A binder at this site has to cover small patches of nonpolar surface while accommodating the acids, arginines and amides scattered among them, and burying such polar groups without partners usually carries a cost. The site is a largely helical face of a stress-response A/B barrel domain-containing protein from Pseudomonadota, and the binder is an antibody Fv.

The target sequence: MLRHIVLYTYRDSCSDAEIADIYQELDRISSALPGRISYTWGKYQSHEGRNKGYTHALITDFIDEQARNLFIDDPLRIEFSQREVLPRMVNGVDSIVSFDFEWLA

The starting antibody: VH: QVQLQESGPGLVKPSQTLSLTCSFSGFSLDDPYAGIGWIRQPSGKGLEWLAHILSRGTPDYNPSLKSRLTISKDTSKNQVSLKITSVTAADTAVYFCAHLDLGVGGFDYWGQGTLVTVSS VL: DIQMTQSTSSLSASVGDRVTITCRASQSEILIVNWYQQKPGKAVKLLIYYSDLLLSGVPSRFSGSGSGTDYTLTISSLQQEDFATYFCQQANYYYQTFGQGTKLEIK

Modelled complex:
């Protein structure tokens, strides 16, 4: 099992609907690939305020590293991210952080 | 540190094939966000994108020149090559290779360029 | 393919001036627009990406703006080292298109 976590900081000008459409399309792209177990995203919701400016998270679970690599290296995902995601980031790629780990299920 | 260096023949006769090599260091073409582009500049004129090659997928070419262009990579040598067939005087230019960063969406590091002259 | 037009081929200004260089896209779409600086004998430098983001190490006097068809590069207080040719570029996963360039000359 491999968990792929991505945190994003969207520009204030982006609507909730625009952002939801982005994650809906990323869902479609990743669902067409083998080995995806789960797909969950959401907006930061906490009074603690320790999000360091990140506004949204995406968590995708994969059966193994090869399945995760198929997704992160997928040309359709990369093209979509360049066209729709990165222009909406406050500081381009510097507004995105990823963190991946394995566990035994 | 990202570095790129073009090498080419300097002088090419009309109708021949122009071959250029980009040698690079400081990044890997195994990175799915990395690519190499070729851009040329005739004397006193602007920049013209010719082609780029990415870690994955097929190369992409300027449509007006596509029938004469071939870009290829040798990942083991950290090199990218461009060939232009059937050259004419209109192909005389400085030729640049540049690192394409899909995260930035642009050419963030460029070589110094190499002059190619097409003359009899 | 989308064409990028820089209607001004050269522009003269003095040190300390505010300078604006313009670029127009042939179609009004969501575009990735970048700005480059070229000096004789130097490597071409990327200055601005995604229309308005400043690449690390680029002086803060440079800024970019624009959307749709109209994009600008601004130098808020021109310095001696800023005379150069400036190119806009439309970026796409499948193709790239450069403007013709604007040469900035210091009076």
């Amino acid at each position: 099992m491999l968990r792929h976590i991505v945190l994003y900081t969207y520009r204030d000008s982006c609507s909730d609907a625009e952002i939801a459409d982005i994650y809906q399309e990323l869902d479609r792209i990743s669902s067409a690939l083998p080995g995806r177990i789960s797909y969950t995203w959401g907006k930061y919701q906490s009074h603690e305020g320790r999000n360091k400016g990140y506004t949204h998270a995406l968590i995708t679970d994969f059966i193994d590293e090869q399945a995760r690599n198929l997704f992160i290296d997928d040309p359709l995902r990369i093209e979509f991210s360049q066209r729709e995601v990165l222009p909406r980031m406050v500081n381009g790629v510097d507004s995105i952080v990823s963190f991946d780990f394995e566990w035994l299920a | 540190q990202v570095q790129l260096q073009e090498s080419g023949p300097g002088l090419v006769k009309p109708s021949q094939t122009l071959s250029l090599t980009c040698s690079f260091s400081g990044f890997s073409l195994d990175d799915p966000y990395a690519g190499i582009g070729w851009i040329r500049q005739p004397s006193g004129k602007g920049l013209e994108w010719l082609a780029h090659i990415l870690s994955r997928g097929t190369p992409d070419y300027n449509p007006s020149l596509k029938s004469r262009l071939t870009i290829s990579k040798d990942t083991s040598k950290n090199q990218v090559s461009l060939k232009i067939t059937s050259v004419t005087a209109a192909d005389t230019a400085v030729y640049f290779c540049a690192h394409l960063d899909l995260g930035v969406g642009g050419f963030d590091y460029w070589g110094q360029g190499t002059l190619v002259t097409v003359s009899s | 393919d989308i064409q990028m037009t820089q209607s001004t081929s050269s522009l003269s200004a003095s040190v300390g001036d505010r300078v604006t260089i313009t670029c127009r896209a042939s179609q009004s779409e969501i575009l990735i627009v970048n700005w480059y600086q070229q000096k004789p004998g130097k490597a071409v430098k990327l200055l601005i990406y995604y229309s308005d983001l400043l690449l690390s190490g680029v002086p803060s006097r440079f800024s970019g703006s624009g959307s749709g068809t109209d994009y600008t590069l601004t130098i808020s207080s021109l310095q001696q080292e800023d005379f150069a040719t400036y190119f806009c570029q439309q970026a796409n996963y499948y193709y790239q298109t450069f403007g013709q360039g604007t040469k900035l000359e210091i009076k």

Numbering runs sequentially along each chain, and residues not marked heavy or light belong to the target. All structures and outcomes here are computed, and none is a laboratory measurement.

At the start, heavy Pro32 and heavy Tyr33 lie against Ile78, with the proline also meeting Asp73 and the tyrosine hydrogen bonding to Arg77. Salt bridges join heavy Arg56 to Asp73 and light Asp52 to Arg11. Light Ile32 meets Gln82, light Tyr50 covers Leu86 and Pro87, light Leu53 touches Asn91, and light Tyr93 and light Tyr94 rest on Glu79. Each step modifies the parent, meaning the best design so far.

The first step puts tyrosine in place of heavy Asp60 in CDR-H2 and asparagine in place of light Ile30 in CDR-L1, and the modeled complex suggests tighter binding. Heavy position 60 has no lasting target contact either way, while light position 30 exchanges a glancing contact with Arg88 for one with Glu84. An amide may suit those charged surroundings better than a hydrocarbon, but the contacts explain little, and heavy Pro32 even loses Asp73. Both substitutions are kept.

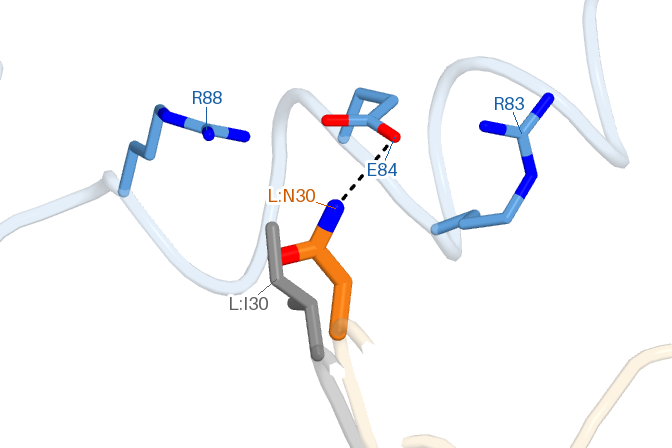
Asparagine in place of light Ile30 near Arg83, Glu84 and Arg88, with the old side chain gray, the new one orange and target residues blue. Dashes in these pictures mark polar contacts in a single prediction; the text goes by what most predictions agree on, which may be fewer bonds.

For leucine in place of heavy Gly103, valine in place of light Ile32 and tyrosine in place of light Asn92, the predicted effect on binding is strongly unfavorable. The leucine, in CDR-H3, settles against Val93. However, the shorter valine only grazes Gln82 and Pro87, the tyrosine in CDR-L3 gives up the asparagine's faint contact with Gln82, and light Tyr93 leaves Ile78. Poorer packing around Gln82 is a plausible cause, and the parent stays.

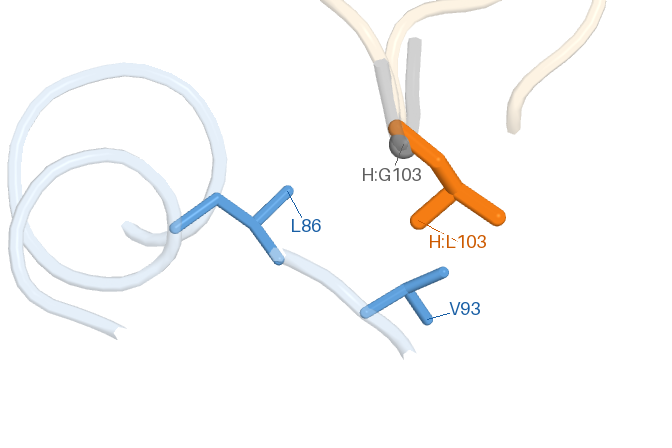
Leucine in place of heavy Gly103, with Leu86 and Val93.

When serine in place of heavy Asp30, asparagine in place of heavy Asp101 and leucine in place of heavy Gly103 are modeled, the complex is stabilized. Where glycine only skims Leu86 and Val93, leucine gives Val93 a proper hydrophobic partner. The other two substitutions remove negative charges without engaging the target, so the credit cannot be divided. Light Tyr93 again leaves Ile78, which points suspicion for the previous result toward its two light substitutions. This design becomes the parent.

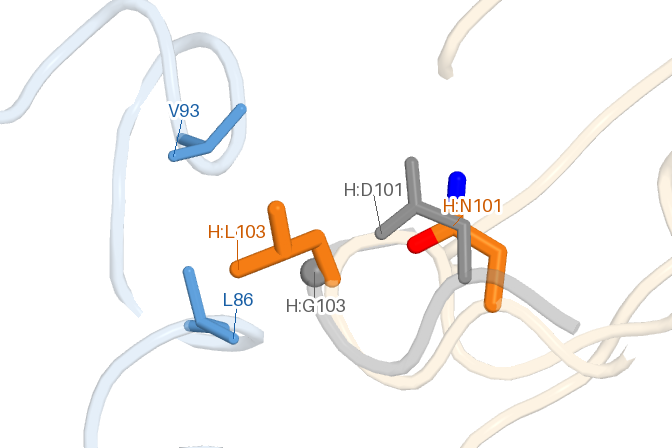
Leucine in place of heavy Gly103 and asparagine in place of heavy Asp101, with Leu86 and Val93.

With alanine in place of heavy Gly105, valine in place of light Ile32 and tyrosine in place of light Asn92, the model suggests much looser binding. All three parent residues border Gln82, the isoleucine most snugly. The variant cannot be placed reliably, so its contacts are unknown, but the same light pair has now fared badly with two different companions.

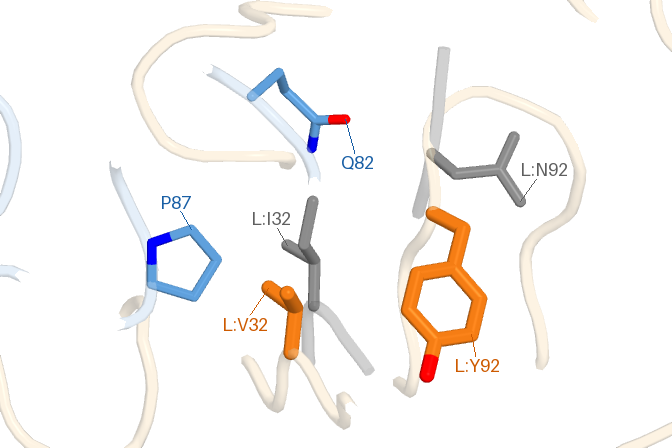
Valine in place of light Ile32 and tyrosine in place of light Asn92, with Gln82 and Pro87.

Valine in place of heavy Pro32, together with serine in place of heavy Leu102, has a very unfavorable computed effect. In the parent, the CDR-H1 proline lies on Ile78 and the CDR-H3 leucine on Gln82. No dependable arrangement emerges for the variant, perhaps because it gives up both a ring that restrains one loop and a sizable packing surface on another.

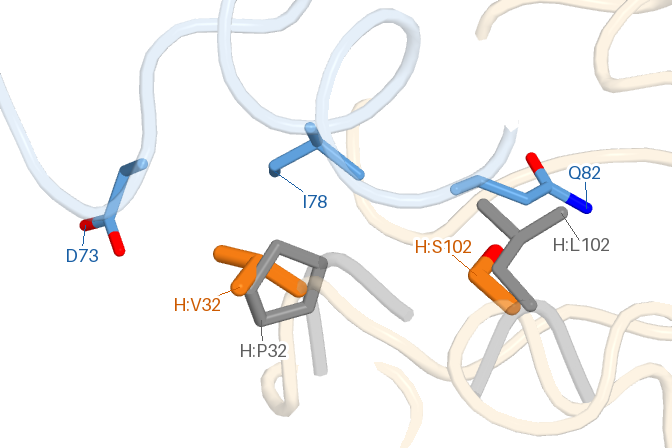
Valine in place of heavy Pro32 and serine in place of heavy Leu102, with Asp73, Ile78 and Gln82.

Modeled with leucine in place of light Tyr50 and histidine in place of light Tyr93, the complex is greatly destabilized. The first ring, in CDR-L2, normally covers Leu86 and Pro87, and the second lies along Glu79. Aromatic faces stack well on proline, which leucine may not reproduce, though the new geometry is too uncertain to check.

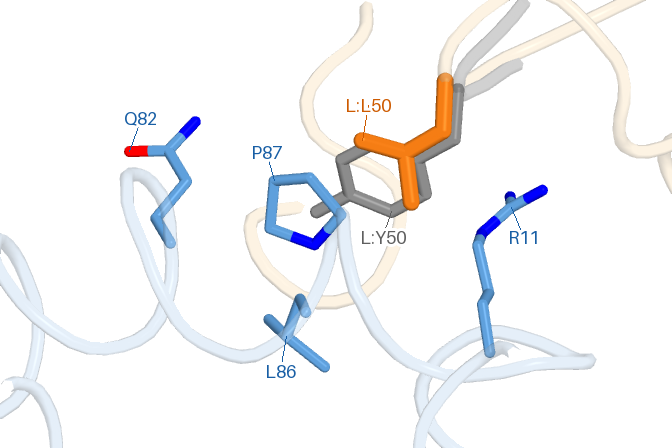
Leucine in place of light Tyr50, overlaid on the parent's pose, with Arg11, Gln82, Leu86 and Pro87.

The next step puts tyrosine in place of heavy Pro32 and aspartate in place of heavy Tyr33, and the model points to far weaker binding. The new tyrosine only brushes Asp73 and Ile78, while the aspartate retains neither the hydrogen bond to Arg77 nor the contact with Ile78. An acid might have paired with that arginine, but no salt bridge appears. Light Ile32 picks up Pro87, evidently too little compensation.

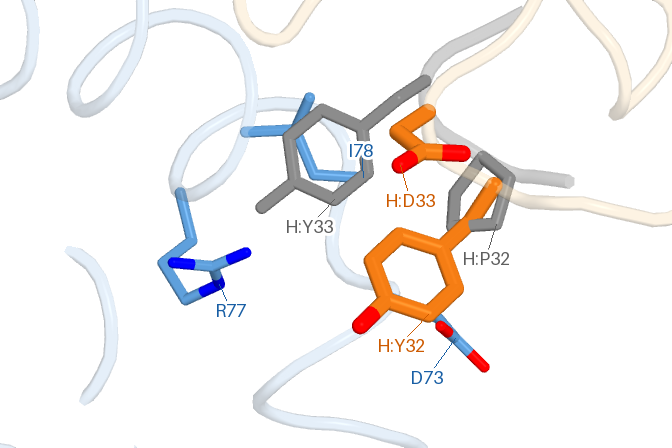
Tyrosine in place of heavy Pro32 and aspartate in place of heavy Tyr33, with Asp73, Arg77 and Ile78.

For threonine in place of heavy Leu103 and glycine in place of light Tyr94, the prediction is strongly unfavorable. Threonine offers less hydrocarbon than the leucine that meets Val93, and glycine removes the whole ring that rests on Glu79. Either loss could matter, and the model finds no convincing fit that would distinguish them.

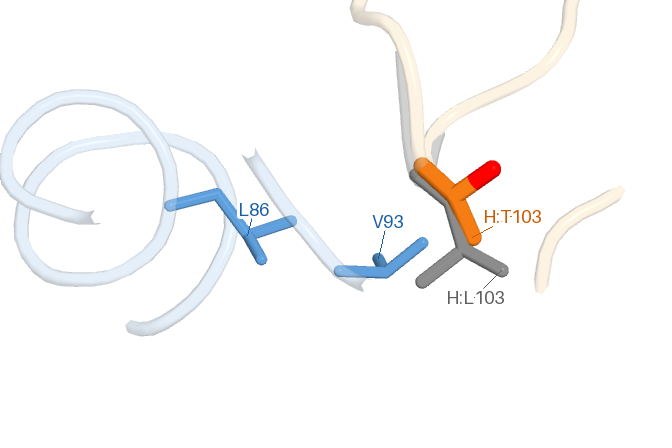
Threonine in place of heavy Leu103, with Leu86 and Val93.

When asparagine in place of heavy Leu54, leucine in place of light Val33 and tyrosine in place of light Asn92 are modeled, the complex is severely destabilized and its geometry unresolved. Of the original residues, only light Asn92 reaches the target, just skimming Gln82, so lost contacts hardly explain this. Tyrosine there is a recurring suspect, although the other two substitutions could alter loop shape.

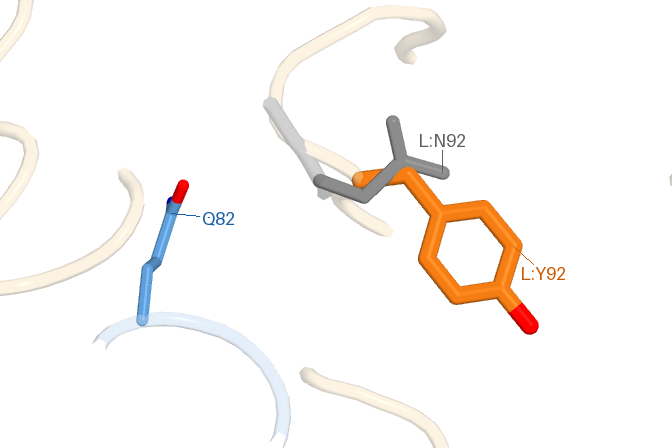
Tyrosine in place of light Asn92, overlaid on the parent's pose, with Gln82.

With aspartate in place of heavy Leu103 and arginine in place of light Tyr94, the modeled complex suggests a much looser hold. Aspartate still meets Val93, but a carboxylate against hydrocarbon probably sheds water for little return. Arginine loses the tyrosine's contact with Glu79 despite its complementary charge. Heavy Pro32 and heavy Tyr33 also come off Ile78, while light Tyr93 gains Pro75.

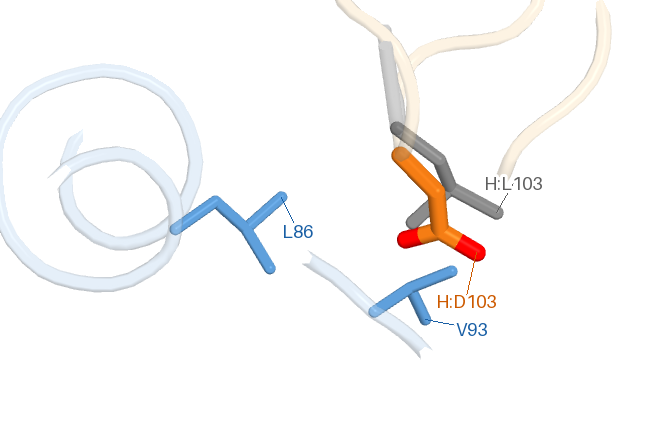
Aspartate in place of heavy Leu103, with Leu86 and Val93.

Arginine in place of light Asn92, with serine in place of light Tyr93, is predicted to be highly unfavorable. The arginine trades a faint touch on Gln82 for a salt bridge to Glu84, but also presses against the like-charged Arg83, and the serine abandons Glu79. Elsewhere, heavy Arg56 gains Pro75, light Ile32 gains Pro87 and light Tyr50 makes a backbone hydrogen bond with Arg11. Repulsion and the missing ring may outweigh all these additions.

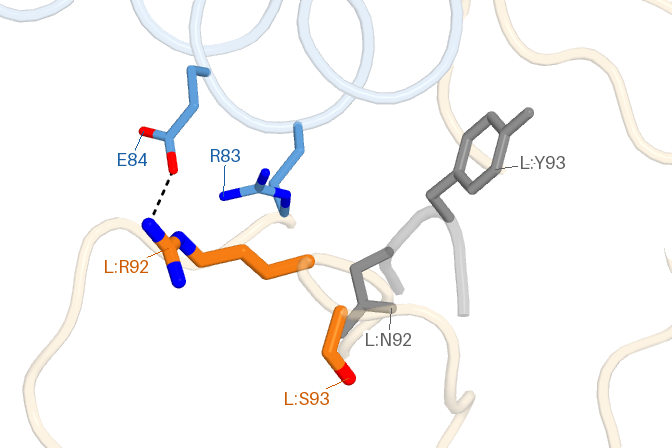
Arginine in place of light Asn92 and serine in place of light Tyr93, with Arg83 and Glu84 and the parent overlaid on the new pose.

Combining valine in place of light Ile32, tyrosine in place of light Asn92 and serine in place of light Tyr93 greatly destabilizes the modeled complex. The parent residues face Gln82 and Glu79, about a helical turn apart, so support along that stretch is probably undermined. The variant has no trustworthy placement to confirm it.

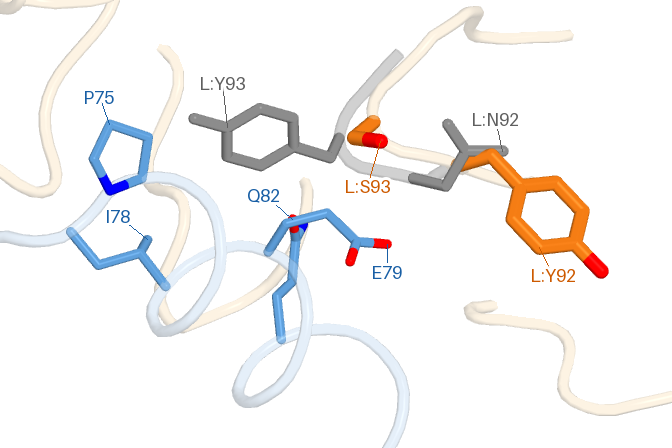
Serine in place of light Tyr93 and tyrosine in place of light Asn92, overlaid on the parent's pose, with Pro75, Ile78, Glu79 and Gln82.

For isoleucine in place of light Asn30, glutamate in place of light Asp52 and threonine in place of light Asn92, the model suggests far weaker binding and leaves the orientation uncertain. Isoleucine returns hydrocarbon to the neighborhood of Glu84 and Arg88, glutamate lengthens the acid that pairs with Arg11, and threonine adds a branch near Gln82. Any of these might be responsible.

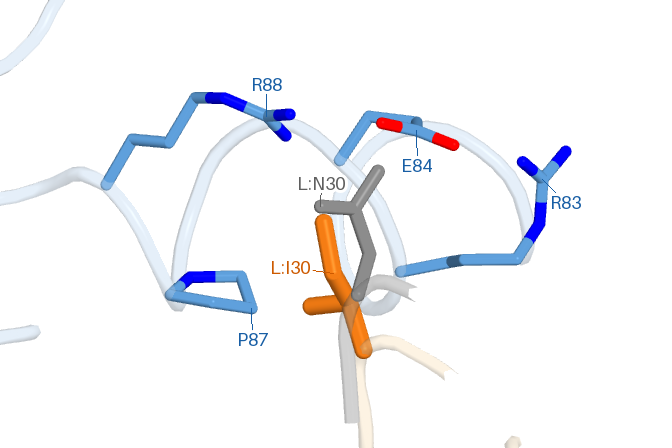
Isoleucine in place of light Asn30, with Arg83, Glu84, Pro87 and Arg88.

The computed effect of leucine in place of heavy Pro32, with valine in place of both heavy Leu102 and light Ile32, is strongly unfavorable. The new leucine keeps Ile78 and adds Asp73, heavy Val102 makes a backbone hydrogen bond to Gln82, and light Tyr93 regains Ile78. Yet neither valine fits against Gln82 as its longer predecessor does, which may be the greater cost, along with the loss of proline's rigidity.

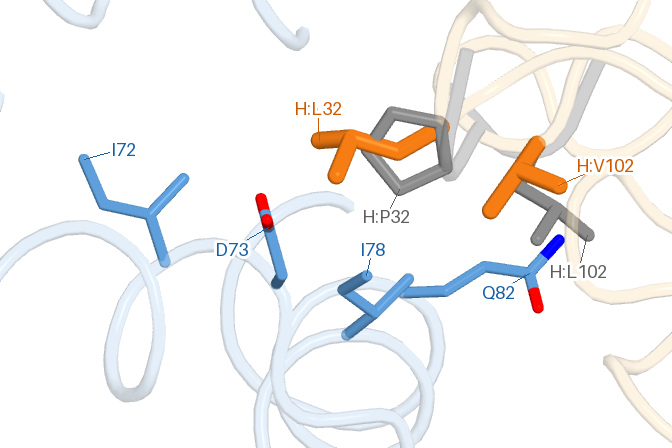
Leucine in place of heavy Pro32 and valine in place of heavy Leu102, with Ile72, Asp73, Ile78 and Gln82.

When phenylalanine in place of heavy Leu103, isoleucine in place of light Asn92 and aspartate in place of light Tyr94 are modeled, the complex is sharply destabilized. Without a credible structure, the reasons are conjecture: phenylalanine may crowd Val93, isoleucine removes an amide beside Gln82, and aspartate may repel Glu79 where a ring used to lie.

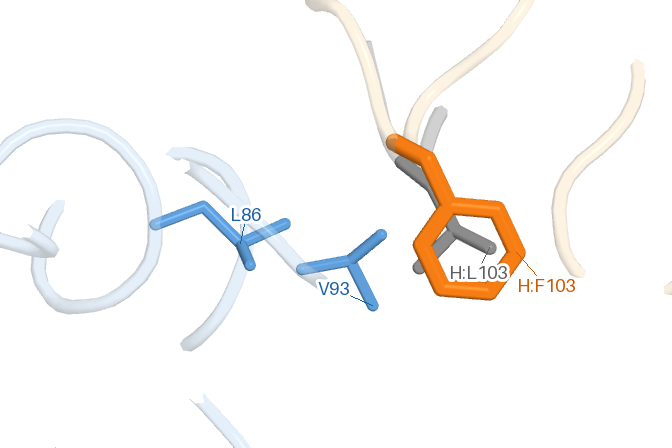
Phenylalanine in place of heavy Leu103, with Leu86 and Val93.

With lysine in place of heavy Arg56 and alanine in place of heavy Gly105, the modeled complex suggests tighter binding. The CDR-H2 lysine forgoes the salt bridge to Asp73 and lies against Pro75, while alanine's methyl firms up a marginal CDR-H3 contact with Gln82. Heavy Leu102 gains Ile78 and a backbone hydrogen bond to Gln82, and light Asn30 meets Arg83. Closer packing seems to repay the lost ion pair, though neither substitution is tested alone. Both pass into the parent.

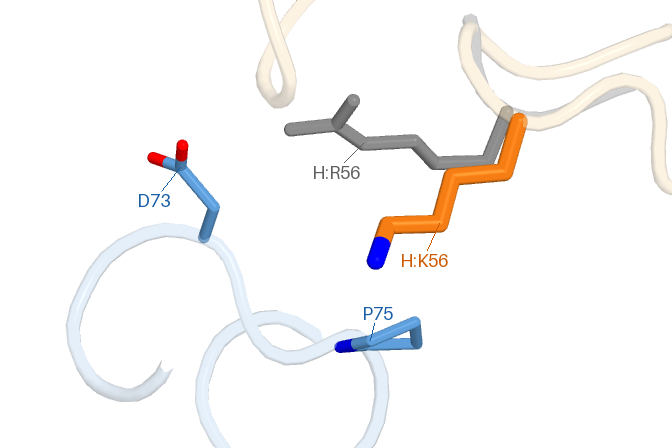
Lysine in place of heavy Arg56, with Asp73 and Pro75.

Asparagine in place of heavy Val104, with threonine in place of light Tyr94, has a very unfavorable predicted effect. Heavy position 104 makes no persistent target contact in either form, whereas threonine loses the tyrosine's hold on Glu79. Heavy Lys56 also leaves Pro75 and light Asn30 leaves Arg83, hinting at a wider shift in how the antibody sits.

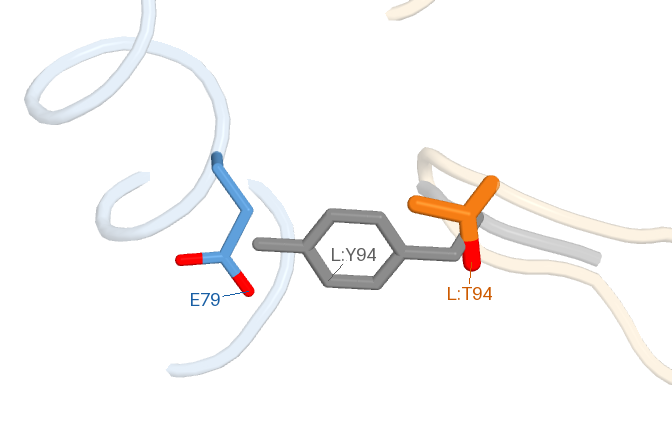
Threonine in place of light Tyr94, with Glu79.

Modeled with serine in place of heavy Lys56 and lysine in place of light Tyr50, the complex is greatly destabilized and has no well-defined arrangement. Serine is probably too short to reach Pro75. The parent's tyrosine both covers Leu86 and Pro87 and hydrogen bonds to the backbone of Gln82, a double role that a flexible, charged lysine is unlikely to fill.

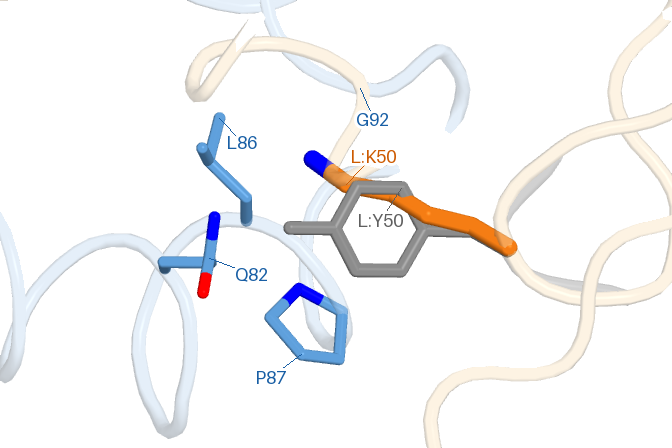
Lysine in place of light Tyr50, overlaid on the parent's pose, with Gln82, Leu86, Pro87 and Gly92.

The best design comes from the sixteenth step and is predicted to bind far better than the start. It carries Ser30, Lys56, Tyr60, Asn101, Leu103 and Ala105 in the heavy chain, and Asn30 in the light.

Its sequence: VH: QVQLQESGPGLVKPSQTLSLTCSFSGFSLSDPYAGIGWIRQPSGKGLEWLAHILSKGTPYYNPSLKSRLTISKDTSKNQVSLKITSVTAADTAVYFCAHLNLLVAGFDYWGQGTLVTVSS VL: DIQMTQSTSSLSASVGDRVTITCRASQSENLIVNWYQQKPGKAVKLLIYYSDLLLSGVPSRFSGSGSGTDYTLTISSLQQEDFATYFCQQANYYYQTFGQGTKLEIK

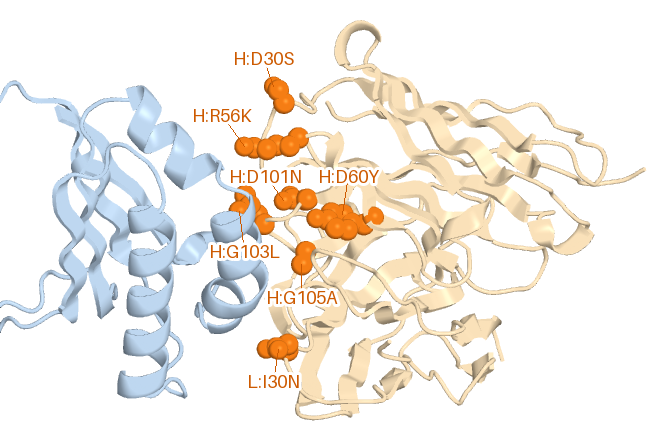
The whole final complex, with the target pale blue, the binder pale orange and side chains that differ from the start as orange spheres.

Because substitutions always come in groups, preferences at single positions remain inferences. The predictions favor a close fit around Gln82, supplied by the full-length aliphatic side chains of heavy Leu102 and light Ile32 and the small methyl of heavy Ala105. They favor leucine at heavy 103 against Val93, and proline at heavy 32 near Asp73 and Ile78. Tyrosines carry much of the rest: heavy Tyr33 at Arg77 and Ile78, light Tyr50 over Leu86 and Pro87, and light Tyr93 and light Tyr94 along Glu79, with light Tyr93 also making a backbone hydrogen bond to Gln82. Around these, the favored design sets heavy Lys56 on Pro75, light Asn30 on Arg83, light Asp52 opposite Arg11 and light Leu53 on Asn91.

The predictions argue against replacing those tyrosines, shortening the side chains around Gln82, or putting a polar or aromatic residue at heavy 103. They also favor leaving light Asn92 alone, since every design that changes it fares much worse despite its slight contact. On this charged surface, the modeled designs do better by preserving close packing than by trading an aromatic ring for a seemingly complementary charge.